Researcher: The target is a bacterial plasmid stabilization system protein.

Target sequence: MIVKFDSAAKAEFDETLLWYGQQSFEAALRFSAEIDAAIRKIADEPKRFSRTLAKCQRCELIRFPYSVIFFAIAGKIRIVAIAHHKRRPGYWRRRV

Starting minibinder: DDDEIFEIILSIMVEFTAKAFKLLDGPADGKVDKKEFDELLREAFDFADFALDILDKTPGDDDDEIKEFKRIVKQFKRLLNIMKRKRRRIRKRR

Modelled complex:
């Protein structure tokens, strides 16, 4: 299963990682580790995750108020957004 | 023993990270901040490479604990790269 970040999702990841890193290296490390774990779960069994808008699916992080929004088709996974839970639902919709 | 090495490496990465963000978020007064930031990042990358070399030479280097700490050092390098690209104050939604 091939996983690729859309540029907007990569930017959201980078900005969020910087935000937590400014607080502490350990916070950034925990955030990055949870994102990596979420990506592995998505790549392993994408169909088990809840559906959301625009044919996307959502994997909610455990310790952080973010969800990985992804689109799975034909053996490929696009990471569409790293979405903070307080953002307007579906703000990423037009990225698909 | 191995725990002491891990604690020392982690402590130094924490210190590099704190210093880098202080320079990144400081007043943009020009050349001094940019030069100091670039030198700090160079030193931090050199340290990260040195730490990875130490971990490769640590007895039991196939140990899951050593592999996990190598991953931590690689995440440190990832954060350094992101800071290098931004070079300004960071604000994020929470």
């Amino acid at each position: 299963m091939i996983v690729k970040f859309d540029s907007a999702a990569k930017a959201e990841f980078d900005e969020t990682l910087l935000w937590y890193g400014q607080q502490s290296f350990e916070a950034a490390l925990r955030f990055s580790a949870e994102i990596d774990a979420a990506i592995r779960k998505i790549a392993d069994e994408p169909k088990r995750f809840s559906r959301t808008l625009a044919k996307c699916q959502r994997c909610e992080l455990i310790r952080f108020p973010y969800s990985v929004i992804f689109f799975a088709i034909a053996g490929k996974i696009r990471i569409v957004a790293i979405a903070h839970h307080k953002r307007r639902p579906g703000y990423w919709r037009r990225r698909v | 023993d191995d725990d002491e090495i891990f604690e020392i490496i982690l402590s130094i990465m924490v210190e590099f990270t704190a210093k880098a963000f202080k320079l990144l978020d400081g007043p943009a007064d020009g050349k001094v901040d940019k030069k100091e930031f670039d030198e700090l990042l160079r030193e931090a990358f050199d340290f990260a490479d040195f730490a990875l070399d130490i971990l490769d030479k640590t007895p039991g280097d196939d140990d899951d604990e050593i592999k996990e700490f190598k991953r931590i050092v690689k995440q440190f390098k990832r954060l350094l790269n992101i800071m290098k690209r931004k070079r300004r104050r960071i604000r994020k939604r929470r």

Modeller: Every structure and outcome here is a computed prediction, not a laboratory measurement.

Researcher: Binder arginine 71, in helix 3, sits near the like-charged target Arg40. Where does changing it to asparagine stand against the starting design?

Modeller: Level in predicted binding, so the start remains the incumbent. Asn71 only grazes target Asp36, and removing the apparent repulsion brings no evident benefit.

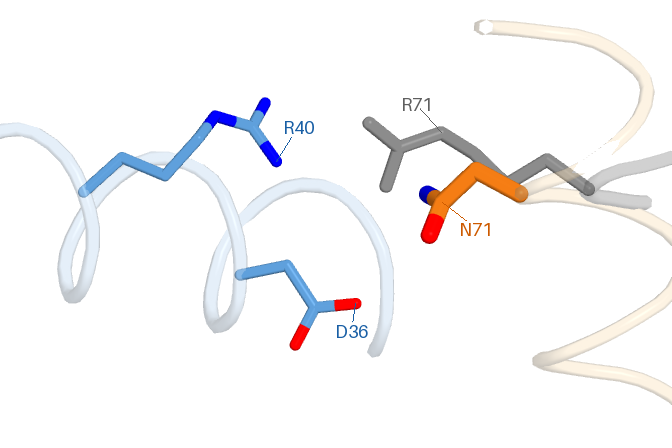
Arginine 71 to asparagine, with the old side chain gray, the new one orange, and target Asp36 and Arg40 blue. In every panel, a dashed line is a polar contact in that particular model; the discussion ignores those that don't recur across predictions.

Researcher: True or false: arginine 71 to aspartate, plus arginine 93 to alanine at a position with no stable target contact, strengthens binding.

Modeller: False; predicted binding is essentially unchanged. Neither new residue holds a contact, so even an opposite charge at 71 finds no partner.

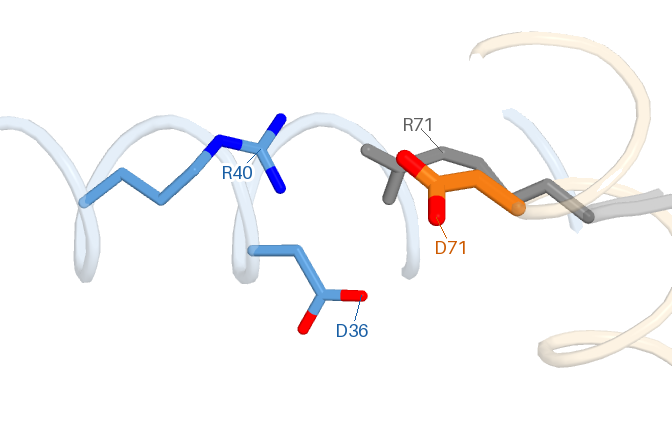
Arginine 71 to aspartate, with target Asp36 and Arg40.

Researcher: Binder Ile72 rests against target Phe25 and Leu29. Will isoleucine 72 to leucine bind worse?

Modeller: Yes, it is predicted to. Leu72 keeps Leu29 but loses Phe25, perhaps because its different branching fits this pose less well.

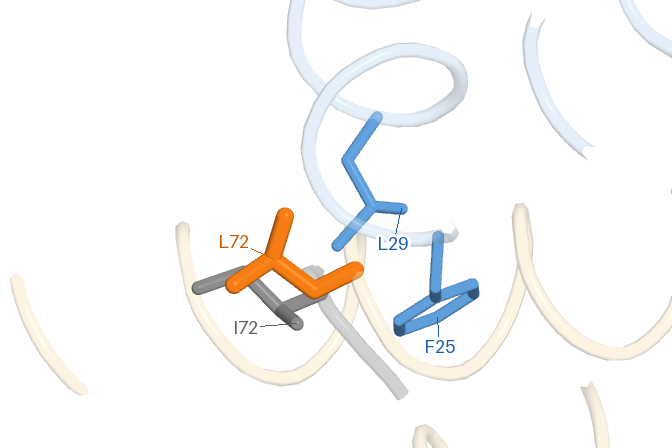
Isoleucine 72 to leucine, with target Phe25 and Leu29.

Researcher: Further along helix 3, Ile82 meets target Asp14, Leu17 and Leu18. Would you anticipate weaker binding from isoleucine 82 to valine?

Modeller: No, better binding is predicted, and this becomes the incumbent. Valine keeps those partners while the pose shifts and binder Ile72 leaves target Phe25 and Leu29. The smaller hydrophobic side chain may let the helix settle more comfortably.

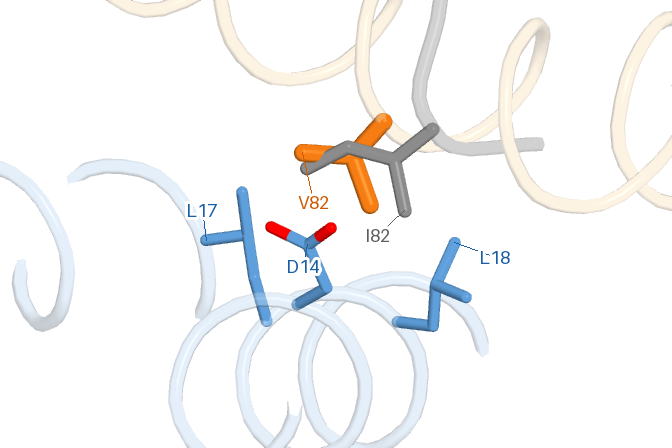
Isoleucine 82 to valine, with target Asp14, Leu17 and Leu18.

Researcher: In helix 1, Val14 touches target Phe25. Does valine 14 to aspartate give a tighter or looser binder?

Modeller: Neither; predicted affinity matches the incumbent. The aspartate still touches Phe25, though binder Leu10 loses that ring and binder Met83 loses target Leu18. Tolerating a charge suggests that position 14 is partly exposed.

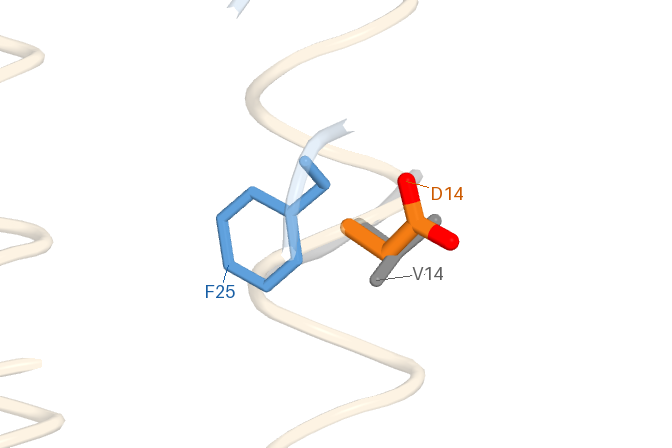
Valine 14 to aspartate, with target Phe25.

Researcher: Binder Arg78 now lies against target Phe13, hydrogen-bonds to Ser32 and forms a salt bridge with Asp36. What is expected from arginine 78 to glutamine?

Modeller: Probably diminished binding. Glutamine retains Phe13 and Ser32, which points to the missing salt bridge as the cost.

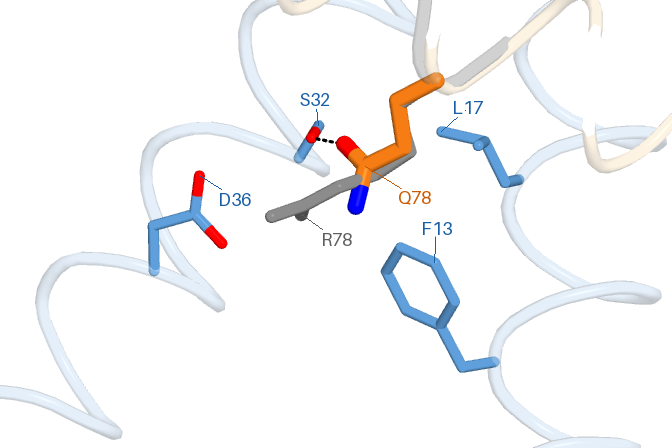
Arginine 78 to glutamine, with target Phe13, Leu17, Ser32 and Asp36.

Researcher: And where does arginine 78 to glutamate stand?

Modeller: Behind the incumbent, as modelled. Glu78 keeps only Phe13 and brings negative charge near target Asp14, while binder Gln75 loses its hydrogen bond to target Asp36. These acidic surroundings seem to favor a positive residue.

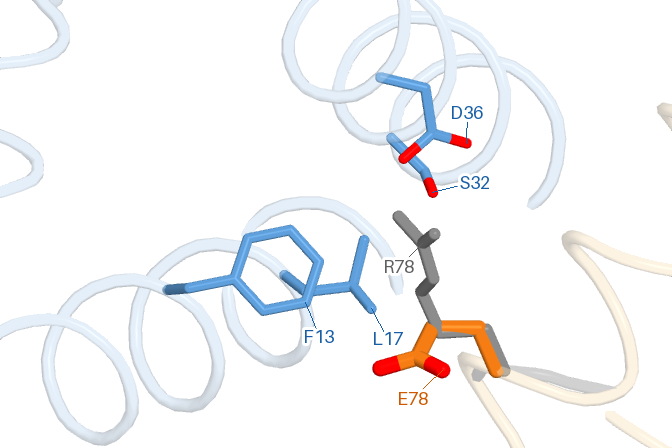
Arginine 78 to glutamate, with target Phe13, Leu17, Ser32 and Asp36.

Researcher: Leu10, in helix 1, contacts target Phe25. True or false: leucine 10 to histidine strengthens binding.

Modeller: False; computed binding is about the same. Histidine trades Phe25 for a hydrogen bond to target Glu26, and binder Ile72 and Gln75 pick up target Leu29. Gains and losses may cancel.

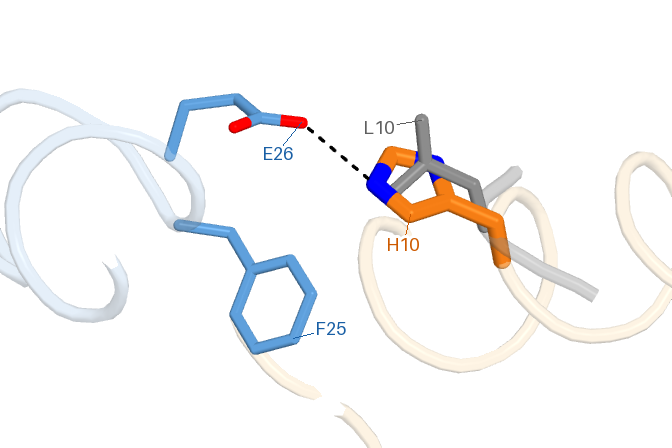
Leucine 10 to histidine, with target Phe25 and Glu26.

Researcher: Binder Phe76 meets target Phe25 from helix 3. Will phenylalanine 76 to serine bind worse?

Modeller: Yes, far worse in the prediction. Serine still touches Phe25, but binder Met83 loses target Leu18. A small hydroxyl group probably cannot replace the nonpolar surface of an aromatic ring, which may also support the binder's fold.

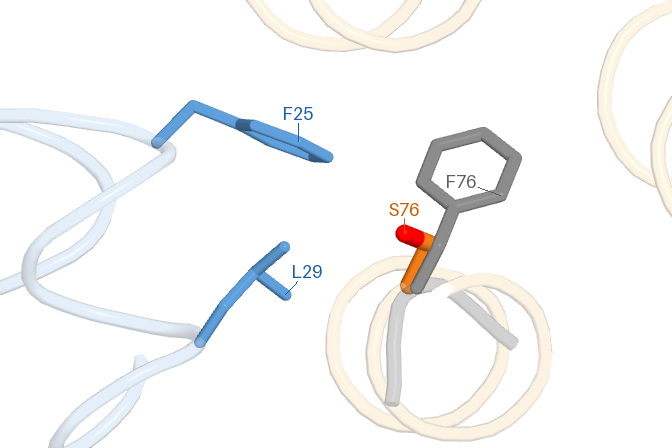
Phenylalanine 76 to serine, with target Phe25 and Leu29.

Researcher: Would you anticipate weaker binding from valine 82 to serine, beside target Asp14, Leu17 and Leu18?

Modeller: Yes, much weaker binding is anticipated. Serine hydrogen-bonds to Asp14 and keeps Leu18 but loses Leu17, while binder Leu79 gains target Ala28. The hydrogen bond apparently cannot repay the lost hydrophobic packing.

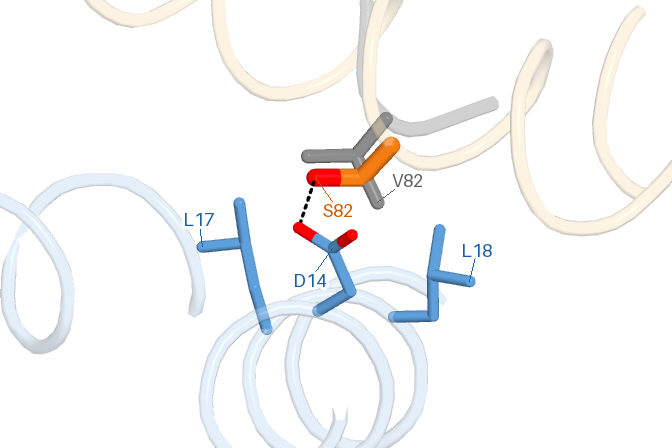
Valine 82 to serine, with target Asp14, Leu17 and Leu18.

Researcher: Binder Lys86 leans on target Leu18. Is lysine 86 to proline tighter or looser?

Modeller: Looser, by prediction. Proline makes no lasting target contact, although binder Ile72 regains target Leu29. It lacks lysine's reach and may disturb helix 3.

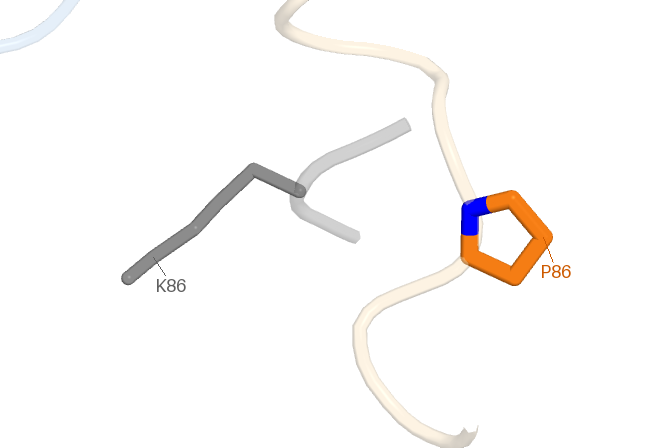
Lysine 86 to proline, with the old binder laid onto the new pose and no target residue close enough to draw.

Researcher: Binder Met13 touches target Phe25, and Arg85 pairs with target Asp14 near the like-charged Lys10. What is expected from methionine 13 to glutamine with arginine 85 to lysine?

Modeller: Probably unchanged binding. Gln13 keeps Phe25, and Lys85 keeps the salt bridge without crowding Lys10. Elsewhere, binder residues 72 and 75 gain contacts while 78, 79 and 82 each lose one, perhaps evening things out.

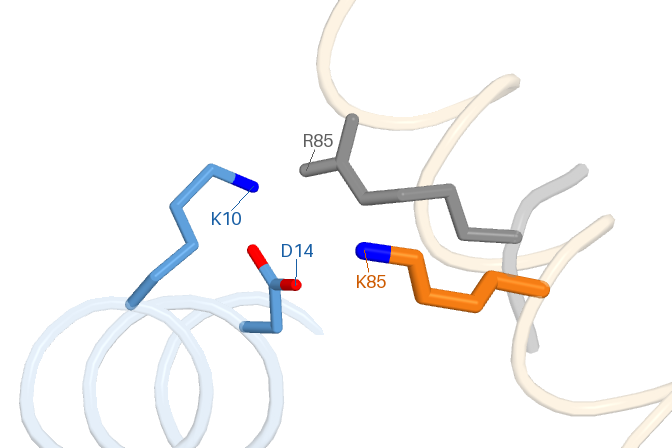
Arginine 85 to lysine, with target Lys10 and Asp14.

Researcher: Back to Leu10, against target Phe25: where does leucine 10 to serine stand?

Modeller: Level with the incumbent in predicted binding. Serine has no steady partner; binder Gln75 gains target Leu29 and binder Met83 loses target Leu18. Leucine's contact here looks dispensable.

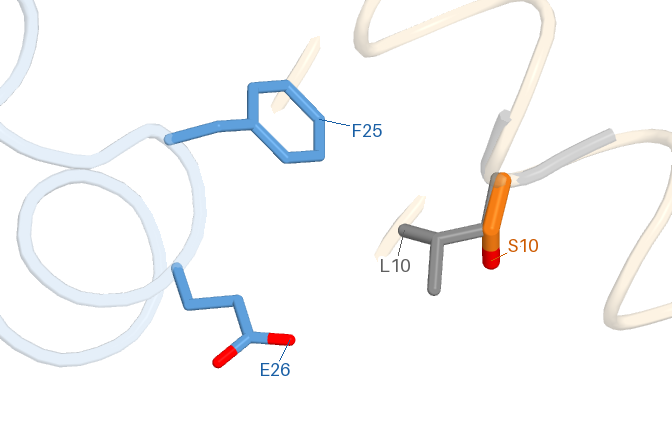
Leucine 10 to serine, with target Phe25 and Glu26.

Researcher: Binder Arg78 engages target Phe13, Ser32 and Asp36, and Lys86 touches target Leu18. True or false: arginine 78 to glutamate with lysine 86 to glutamate strengthens binding.

Modeller: False; predicted binding gets far weaker. Glu78 again loses Ser32 and Asp36 and sits near Asp14, while Glu86 keeps Leu18. Binder Gln75 and Met83 lose contacts, and Ile72 gains one. The drop exceeds that of Glu78 alone, possibly reflecting more negative charge facing an acidic surface, but Glu86 is never tried separately.

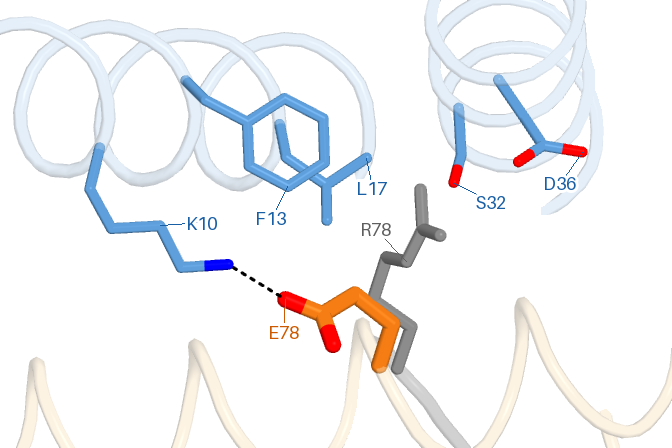
Arginine 78 to glutamate, with target Lys10, Phe13, Leu17, Ser32 and Asp36.

Researcher: Binder Gln75 hydrogen-bonds to target Ser32 and Asp36. Will glutamine 75 to arginine bind worse?

Modeller: No, better in the prediction, so it joins Val82 in the incumbent. Arginine lies along target Leu29, Ser32 and Ala33 and forms a salt bridge with Asp36, while binder Ile72 regains Leu29. The charge pairing and extra packing plausibly outweigh the nearby target Arg40.

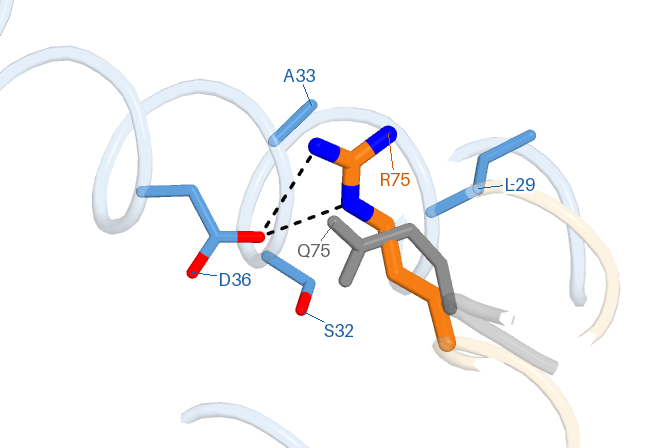
Glutamine 75 to arginine, with target Leu29, Ser32, Ala33 and Asp36.

Researcher: Binder Leu10 and Thr17 both touch target Phe25. Would you anticipate weaker binding from leucine 10 to tyrosine with threonine 17 to serine?

Modeller: No, stronger binding is anticipated, and both changes carry forward. Both residues keep Phe25, and Tyr10 also reaches target Leu29, which binder Arg75 releases. The broad ring may cover this hydrophobic patch better, but neither change can be credited alone.

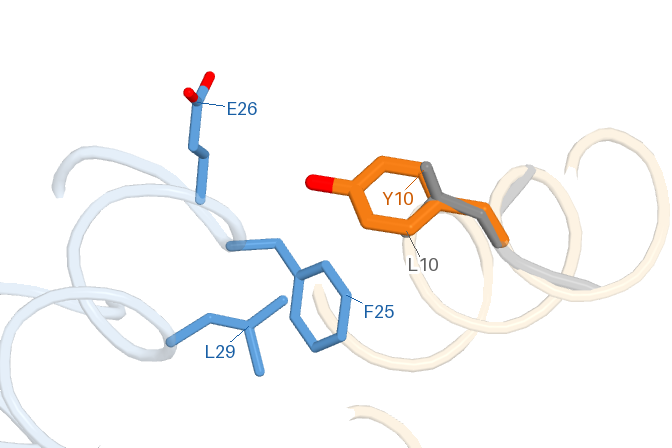
Leucine 10 to tyrosine, with target Phe25, Glu26 and Leu29.

Researcher: Binder Leu79 sits among target Leu17, Phe25 and Ala28. Is leucine 79 to phenylalanine tighter or looser?

Modeller: Looser, as modelled. Phenylalanine keeps those partners and adds target Gly21, so the contacts don't explain the decline. The ring may be too bulky here.

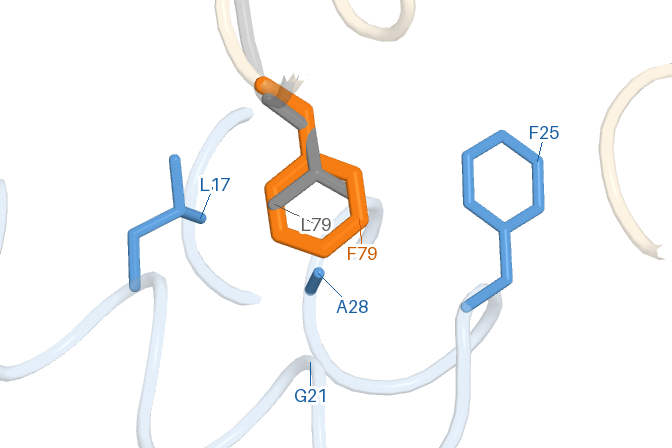
Leucine 79 to phenylalanine, with target Leu17, Gly21, Phe25 and Ala28.

Researcher: Which candidate is best overall?

Modeller: The one carrying Tyr10, Ser17, Arg75 and Val82. It is predicted to bind far better than the start, with a confidently modelled interface.

Final sequence: DDDEIFEIIYSIMVEFSAKAFKLLDGPADGKVDKKEFDELLREAFDFADFALDILDKTPGDDDDEIKEFKRIVKRFKRLLNVMKRKRRRIRKRR

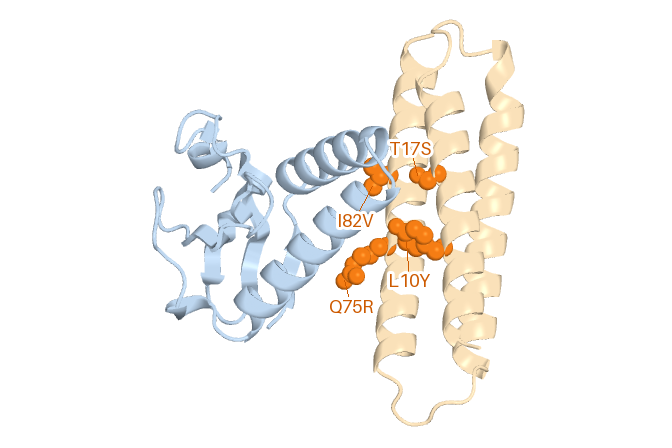
The final complex, target pale blue and binder pale orange, with side chains that differ from the start as orange spheres.

Researcher: What does this target want from a binder?

Modeller: The predictions favor well-fitted hydrophobic cover over target Leu17, Leu18, Phe25 and Leu29. On the binder, that means aromatic Phe76, leucine at 79, compact valine at 82 and isoleucine at 72, with Tyr10 and Ser17 favored as a pair. Binder Phe21 and Asp25 also meet target Gln22, but their importance is untested.

Alongside that patch, the predictions favor positive charge: arginines at binder 75 and 78 for target Asp36, with arginine or lysine at 85 pairing with target Asp14. Binder positions 10, 13, 14 and 71 tolerate polar replacements. The things to avoid are serine at 76 or 82, extra bulk at 79, proline at 86, and glutamine or glutamate at 78, especially glutamates at both 78 and 86.